# Substitutions in a minibinder against a YbjN domain-containing protein

The target is a YbjN domain-containing protein.

Target sequence: MEQFRTYFMFRGEDDQQIFSVRTFYDRSHQIDDKPQLLESVDDWNRRTLWPKVYTHTHDDGTVRLIGEAQMLIGMGVSLEHFVSSTVSWVRAAIEFDKWLVEQLGLEQEINEADKPEDDE

Starting minibinder: EEEEEYVEVEFDENDPNASKVVVSRASDEDLLELLTVAAVIAWAINQGYFESEDGFEELFEVLAKQAGGDPEKIRELREFLERIRRRYR

The predicted pose of the binder on its target:
């Protein structure tokens, strides 16, 4: 798994304070693959509650993905509720990357040793 | 042979909005645990849980429950939270 960065952000004030988790996936995609990537991202967003995923196109011609989840915390949230919600969000963020690899047929380190479809 | 990789957590004071977590390769279970704890720590700092003994004890108990009762993980969690608490004295 490549490295990715996760930010925990607090936005807004008082009763409207929002807690956000934003994950920057470091897997680099080429700009020419962006239409296919967008279709896969749309499929994910239609089928799942978290994270919402979107693209960011860099000046070097690569596209990376960003996943986000938010919670309104300004009216008060119990510690146990917060922990439970965060577990669900983080699990989904991990699953998105794995799902995307399978969805697009991307190779990781699997082909370093053997082919994944060795039909002997 | 493989290099063992870890989730590393850094609280970045240069980012006014968030703590930063840099994730290296780790098992899915370890990644889930570490990222969840990091998010809860960022929340707990924002909510003042480290400023009182009662708040700290509540935070530790809830996070220890998430660790599933593994004594080594619980000990590591306590040492980590104590280190963070010293920063907010």

All structures and binding changes here are computed predictions, not experimental observations.

## 1. Val21→Arg + Tyr49→Ala

When Val21→Arg + Tyr49→Ala is applied to the starting design, our reference, binding is predicted to weaken. Binder Val21 normally forms a backbone hydrogen bond with target Thr6 and rests against target Phe8, while binder Tyr49 covers target Leu79. The mutant cannot be placed reliably, perhaps because both nonpolar contacts are disturbed. The reference stays.

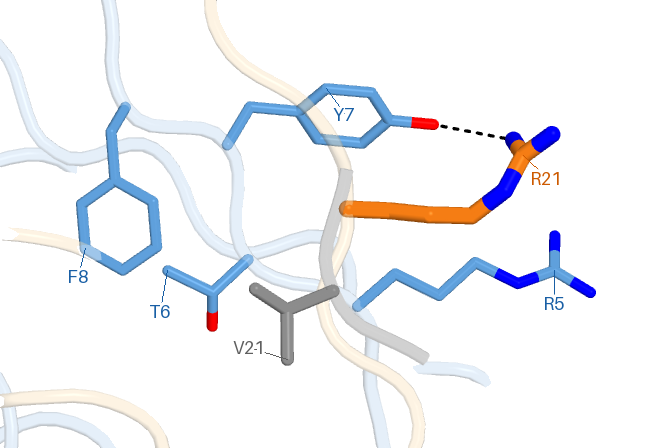
Val21→Arg near target Thr6 and Phe8, with the old side chain gray, the new one orange and target residues blue. Each close-up shows one of several predicted models, with close polar atoms joined by dashes; the description keeps to bonds found in a majority of the models.

## 2. Val40→Thr + Trp43→Phe

Swapped into the reference, Val40→Thr + Trp43→Phe greatly boosts predicted binding. In the binder's first helix, Phe43 keeps tryptophan's contacts with target Val77, Leu79 and Phe82 and adds Ile73. Thr40 retains target Val83 but leaves Phe82, and binder Glu58 leaves target Leu79. The smaller ring may fit this hydrophobic patch better, though either substitution could be responsible. This mutant becomes the reference.

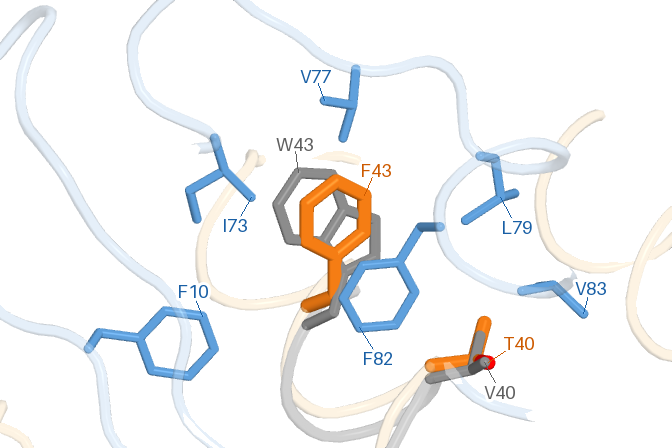
Trp43→Phe and Val40→Thr among target Ile73, Val77, Leu79, Phe82 and Val83.

## 3. Glu3→Thr + Leu31→Ala

If Glu3→Thr + Leu31→Ala is introduced, the prediction is little change. Binder position 3 has no lasting target contact either way. Leu31 lies against target Phe4 and Ile94, whereas alanine only grazes Val90 and Ile94. Binder Val23 and Leu35 gain contacts with target Phe4 and Thr6, respectively, which may compensate. The reference stays.

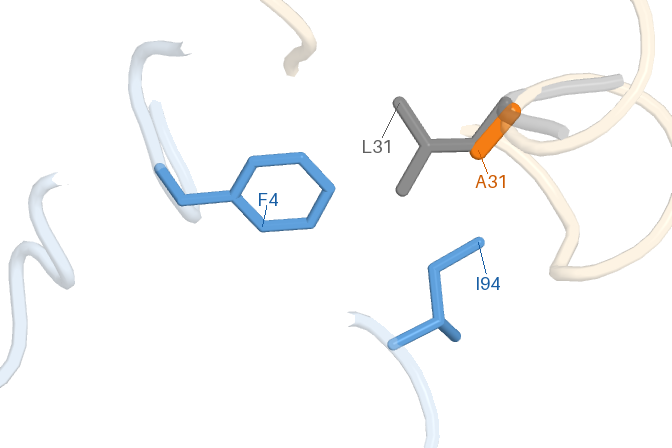
Leu31→Ala beside target Phe4 and Ile94.

## 4. Leu35→Tyr + Gln47→Asn

With Leu35→Tyr + Gln47→Asn, predicted binding weakens sharply. Binder Leu35 sits between target Phe4 and Val90, and tyrosine also reaches Thr6 and Phe8. However, binder Val23 loses its backbone hydrogen bond to target Phe4, and Asn47 drops glutamine's faint contacts with target Gln17 and Ile73. The bulky ring may crowd the paired strands: touching more need not mean fitting better. Neither substitution is kept.

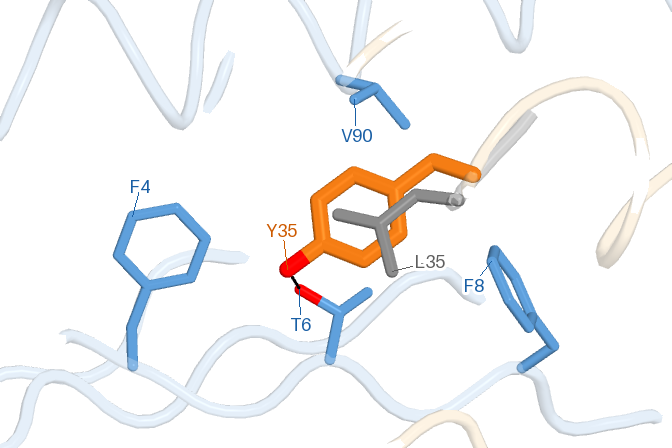
Leu35→Tyr among target Phe4, Thr6, Phe8 and Val90.

## 5. Lys20→Glu + Arg25→Asn + Leu32→Ala

The combination Lys20→Glu + Arg25→Asn + Leu32→Ala improves predicted binding. On the binder's second strand, Lys20 touches only target Tyr7. Glutamate also hydrogen-bonds to it and lies along target Arg5, where a negative charge plausibly suits better than a positive one. Binder position 25 remains marginal, and Ala32 gives up leucine's firm contacts with target Val87, Val90 and Arg91. No single substitution can be credited, and all three enter the reference.

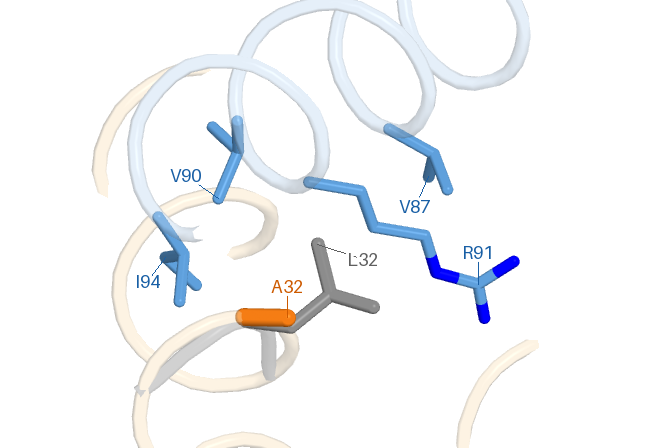
Leu32→Ala facing target Val87, Val90, Arg91 and Ile94.

## 6. Ser19→Pro + Leu35→Ala

For Ser19→Pro + Leu35→Ala, the computed verdict is severe impairment. Binder Ser19 pairs its backbone with target Phe8, but proline, which has no amide hydrogen, loses that bond and touches Phe10 instead. Ala35 trades target Phe4 and Val90 for Phe8. Binder Glu20 and Val23 also lose their hydrogen bonds to the target, suggesting a loosened strand. The reference stays.

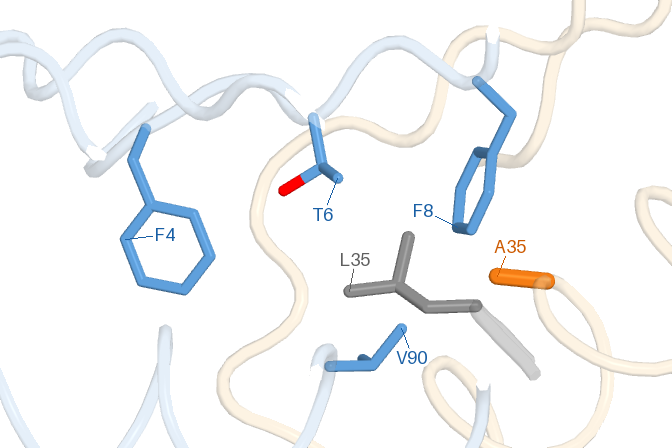
Leu35→Ala among target Phe4, Thr6, Phe8 and Val90.

## 7. Thr36→Gln + Phe43→Trp + Val62→Ile

When Thr36→Gln + Phe43→Trp + Val62→Ile is applied, binding should weaken, according to the prediction. Binder Trp43 hydrogen-bonds to the backbone of target Val77 but loses phenylalanine's contacts with Phe10 and Ile73. Position 36 moves from target Val87 to Val83, and Ile62 keeps Leu79 while losing Glu80 and Val83. The whole binder shifts, possibly to accommodate the larger side chains. The reference stays.

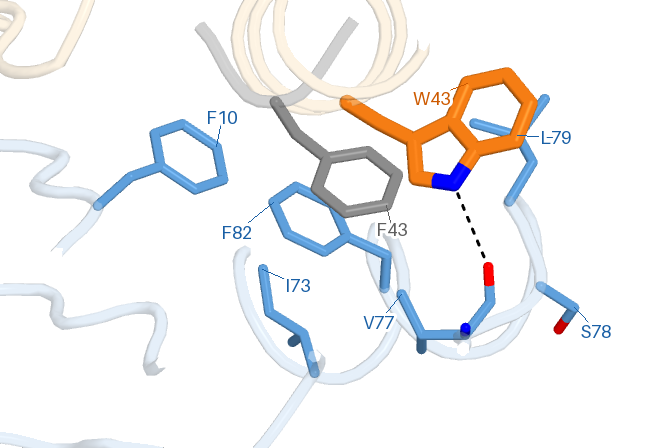
Phe43→Trp with target Phe10, Ile73, Val77, Leu79 and Phe82.

## 8. Val21→Ala + Ala39→Val + Asn46→Glu

Placed in the reference, Val21→Ala + Ala39→Val + Asn46→Glu badly impairs predicted binding, and no dependable complex emerges. Beforehand, binder Val21 and Ala39 both meet target Phe8, Ala39 also meets Phe82, and binder Asn46 touches target Phe10 and hydrogen-bonds to Gln17. Lost cover at 21, crowding at 39 or the new charge at 46 could each contribute. None is carried forward.

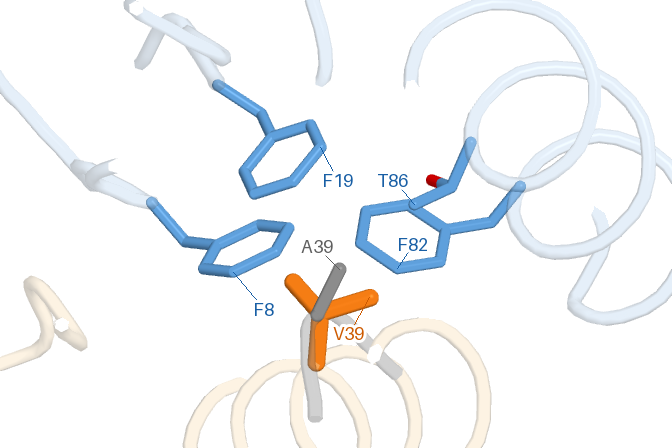
Ala39→Val near target Phe8, Phe19, Phe82 and Thr86.

## 9. Ala32→Gln + Ala39→Arg

If Ala32→Gln + Ala39→Arg is introduced, the expected result is much weaker binding, again with no reliable placement. Binder Ala32 only brushes the target helix around Val90, and that position has held leucine before. Position 39 is the likelier problem, since a long, charged side chain replaces a methyl group tucked against target Phe8 and Phe82. The reference stays.

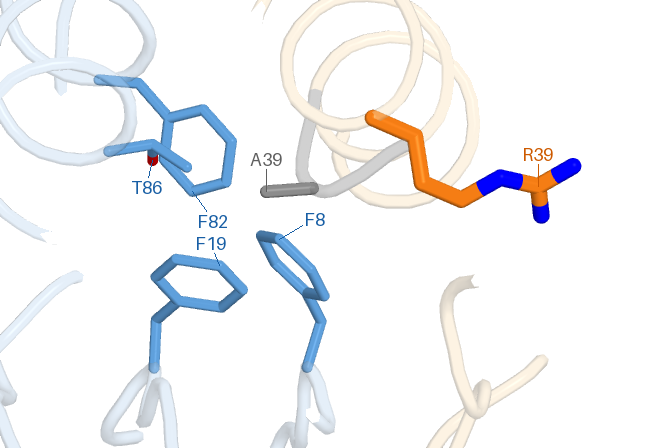
Ala39→Arg near target Phe8, Phe19, Phe82 and Thr86.

## 10. Leu59→Glu + Val62→Gly

With Leu59→Glu + Val62→Gly, predicted binding falls steeply. Both residues in the binder's second helix normally cover target Leu79, and Val62 also reaches Glu80 and Val83. The mutant's position is too uncertain to read contacts from. Glutamate probably suits this greasy surface poorly, while glycine removes a side chain and may destabilize the helix. The reference stays.

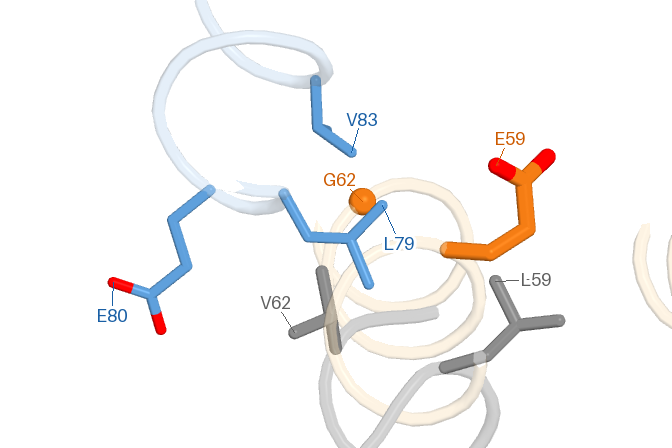
Val62→Gly and Leu59→Glu, laid onto the earlier design's pose, beside target Leu79, Glu80 and Val83.

## 11. Pro16→Val + Ala38→Ile

The pair Pro16→Val + Ala38→Ile leaves predicted binding about the same. Binder Val16 loses proline's slight touch on target Phe10, and Ile38 meets target Phe8 as alanine does. Binder Asn17 and Val23 lose their backbone bonds to target Phe10 and Phe4, and the contacts do not explain why this costs so little. The reference stays.

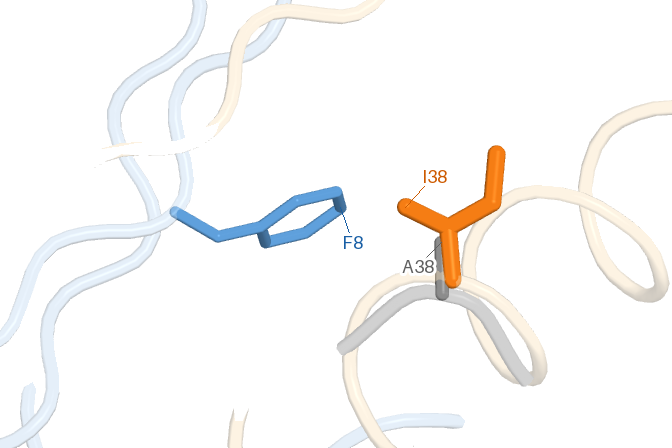
Ala38→Ile beside target Phe8.

## 12. Glu20→Ala + Leu35→Ala

For Glu20→Ala + Leu35→Ala, the predicted verdict is impairment. Binder Ala20 loses glutamate's contacts with target Arg5 and Tyr7, and Ala35 keeps target Val90 but not Phe4. The binder strand slips by one residue, so positions 20 and 22 replace 19 and 21 as backbone partners of target Phe8 and Thr6. The removed side chains may help hold the strand in register. The reference stays.

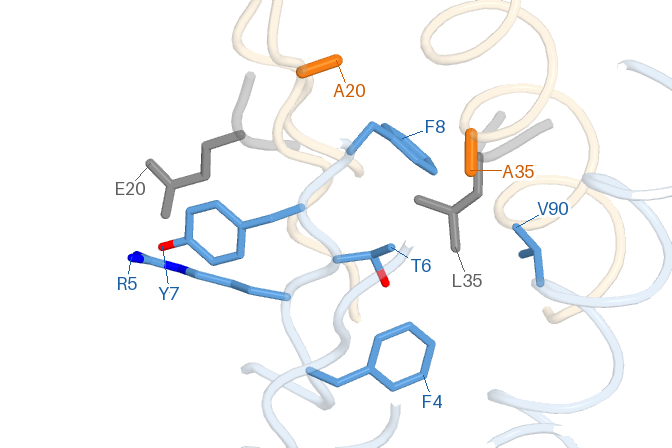
Glu20→Ala and Leu35→Ala with target Phe4 through Phe8 and Val90.

## 13. Ser19→Val + Leu34→Ile

When Ser19→Val + Leu34→Ile is applied, binding is predicted to strengthen. Binder Val19 keeps the backbone bond to target Phe8, although positions 19, 38 and 42 stop nestling against that residue. Position 34 has no lasting target contact either way. The contacts do not explain the gain, though valine's preference for strands may help. This mutant becomes the reference.

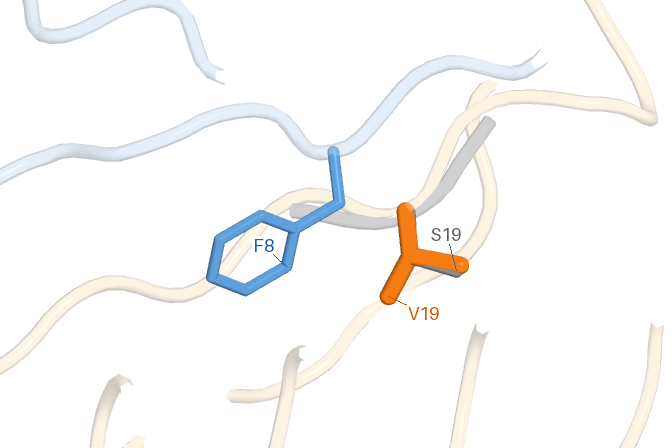
Ser19→Val beside target Phe8.

## 14. Ala42→Gly + Arg83→Glu

Swapped into the reference, Ala42→Gly + Arg83→Glu hardly alters predicted binding. Removing the methyl group at binder position 42 reduces its contact with target Phe10 to a graze, so that contact appears minor. Position 83, in the binder's third helix, does not engage the target with either charge. The reference stays.

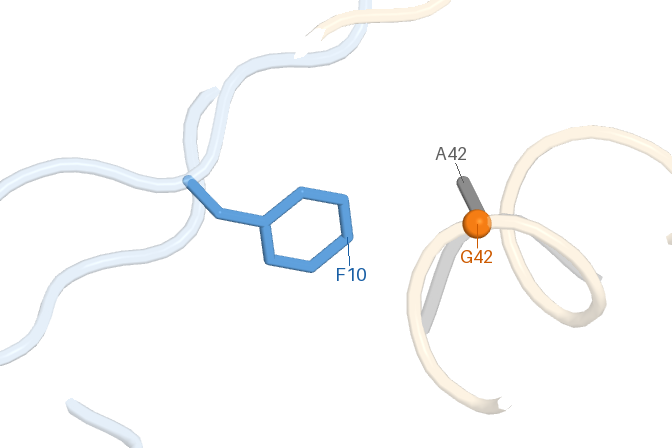
Ala42→Gly beside target Phe10.

## 15. Val23→Ala + Pro71→Glu

If Val23→Ala + Pro71→Glu is introduced, the computed verdict is weaker binding. Binder Ala23 keeps the backbone bond to target Phe4, position 71 stays clear of the target, and binder Val19 gains contact with target Phe8. These contacts do not account for the loss, which might reflect a less stable binder strand or helix. The reference stays.

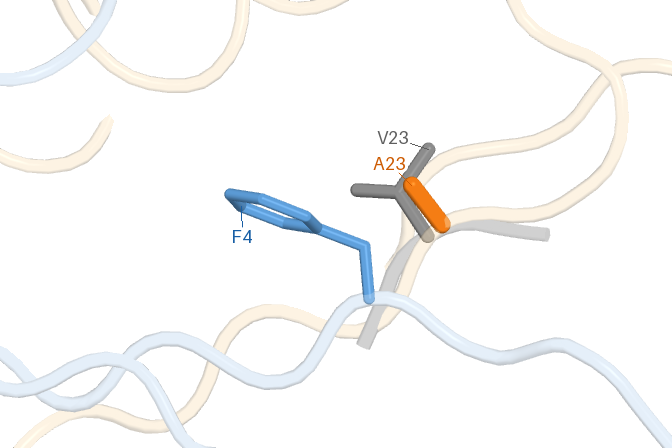
Val23→Ala beside target Phe4.

## 16. Asn14→Asp + Ala18→Ile

With Asn14→Asp + Ala18→Ile, predicted binding remains essentially unchanged. Binder position 14 makes no lasting target contact before or after. Ile18 rests against target Met9, which alanine only brushes, but the added contact brings no evident benefit. The reference stays.

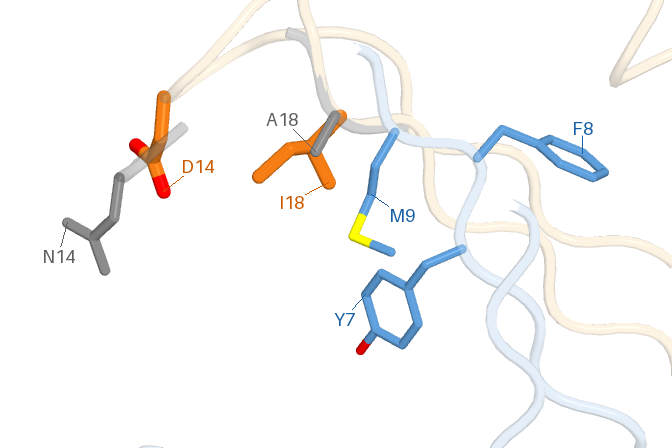
Ala18→Ile and Asn14→Asp with target Tyr7, Phe8 and Met9.

## 17. Leu35→Tyr + Ala39→Gln

The combination Leu35→Tyr + Ala39→Gln impairs predicted binding. Binder Tyr35 hydrogen-bonds to target Thr6 and keeps Val90, but loses Phe4 and Phe8. Gln39 keeps target Phe8 and hydrogen-bonds to Thr86, but loses Phe82. The new polar bonds apparently do not repay the lost contacts with aromatic rings. The reference stays.

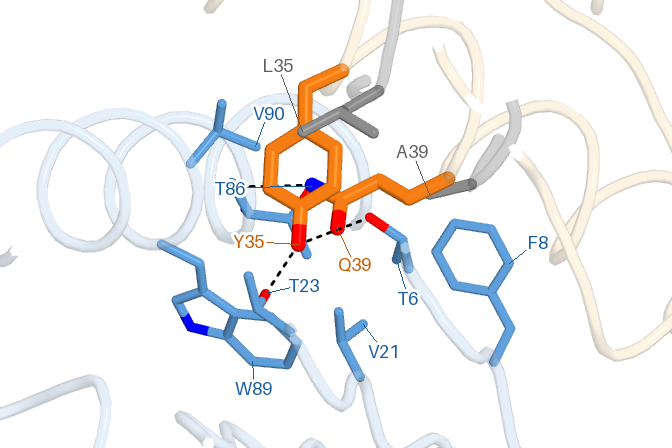
Ala39→Gln and Leu35→Tyr among target Thr6, Phe8, Thr86, Trp89 and Val90.

## What this target wants from a binder

The best design is mutant 13, which combines the substitutions of mutants 2, 5 and 13 and is predicted to bind far better than the start.

Final sequence: EEEEEYVEVEFDENDPNAVEVVVSNASDEDLAEILTVAATIAFAINQGYFESEDGFEELFEVLAKQAGGDPEKIRELREFLERIRRRYR

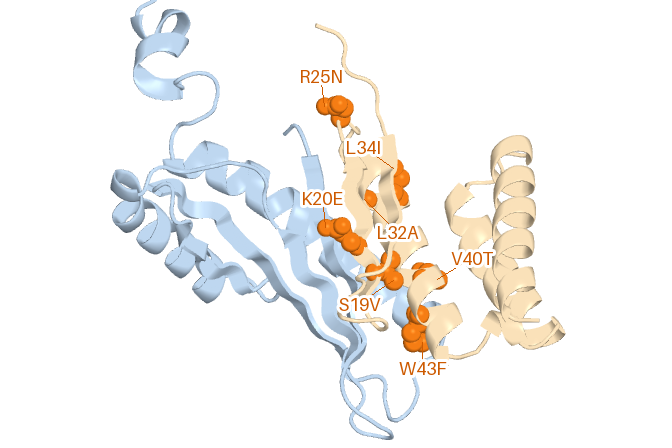
The whole final complex, with the target pale blue, the binder pale orange and side chains that differ from the start as orange spheres.

The predictions favor a binder strand paired in register with the target's, with binder positions 17, 19, 21 and 23 bonding to the backbone of target Phe10, Phe8, Thr6 and Phe4. Strand-friendly valines suit 19, 21 and 23. Glutamate suits 20, where it forms a salt bridge with target Arg5 and a hydrogen bond with Tyr7.

Along the binder's first helix, they favor closely fitting nonpolar side chains: leucine at 35 against target Phe4, Phe8 and Val90, alanine at 39 against Phe8 and Phe82, and phenylalanine at 43 against Phe10, Ile73, Leu79 and Phe82. Binder Tyr49, Leu59 and Val62 cover target Leu79, and Thr40 meets target Val83. Around the edges, binder Asp28, Asn46 and Lys65 make polar links to target Lys98, Gln17 and Glu80, respectively. Binder positions 31, 38 and 42 appear more tolerant.

The predictions argue against proline in the paired strand, shrinking or enlarging Leu35, enlarging Ala39, and putting charge on the hydrophobic patches or stripping their cover. Every mutant changes several residues at once, so each single-position preference remains an inference.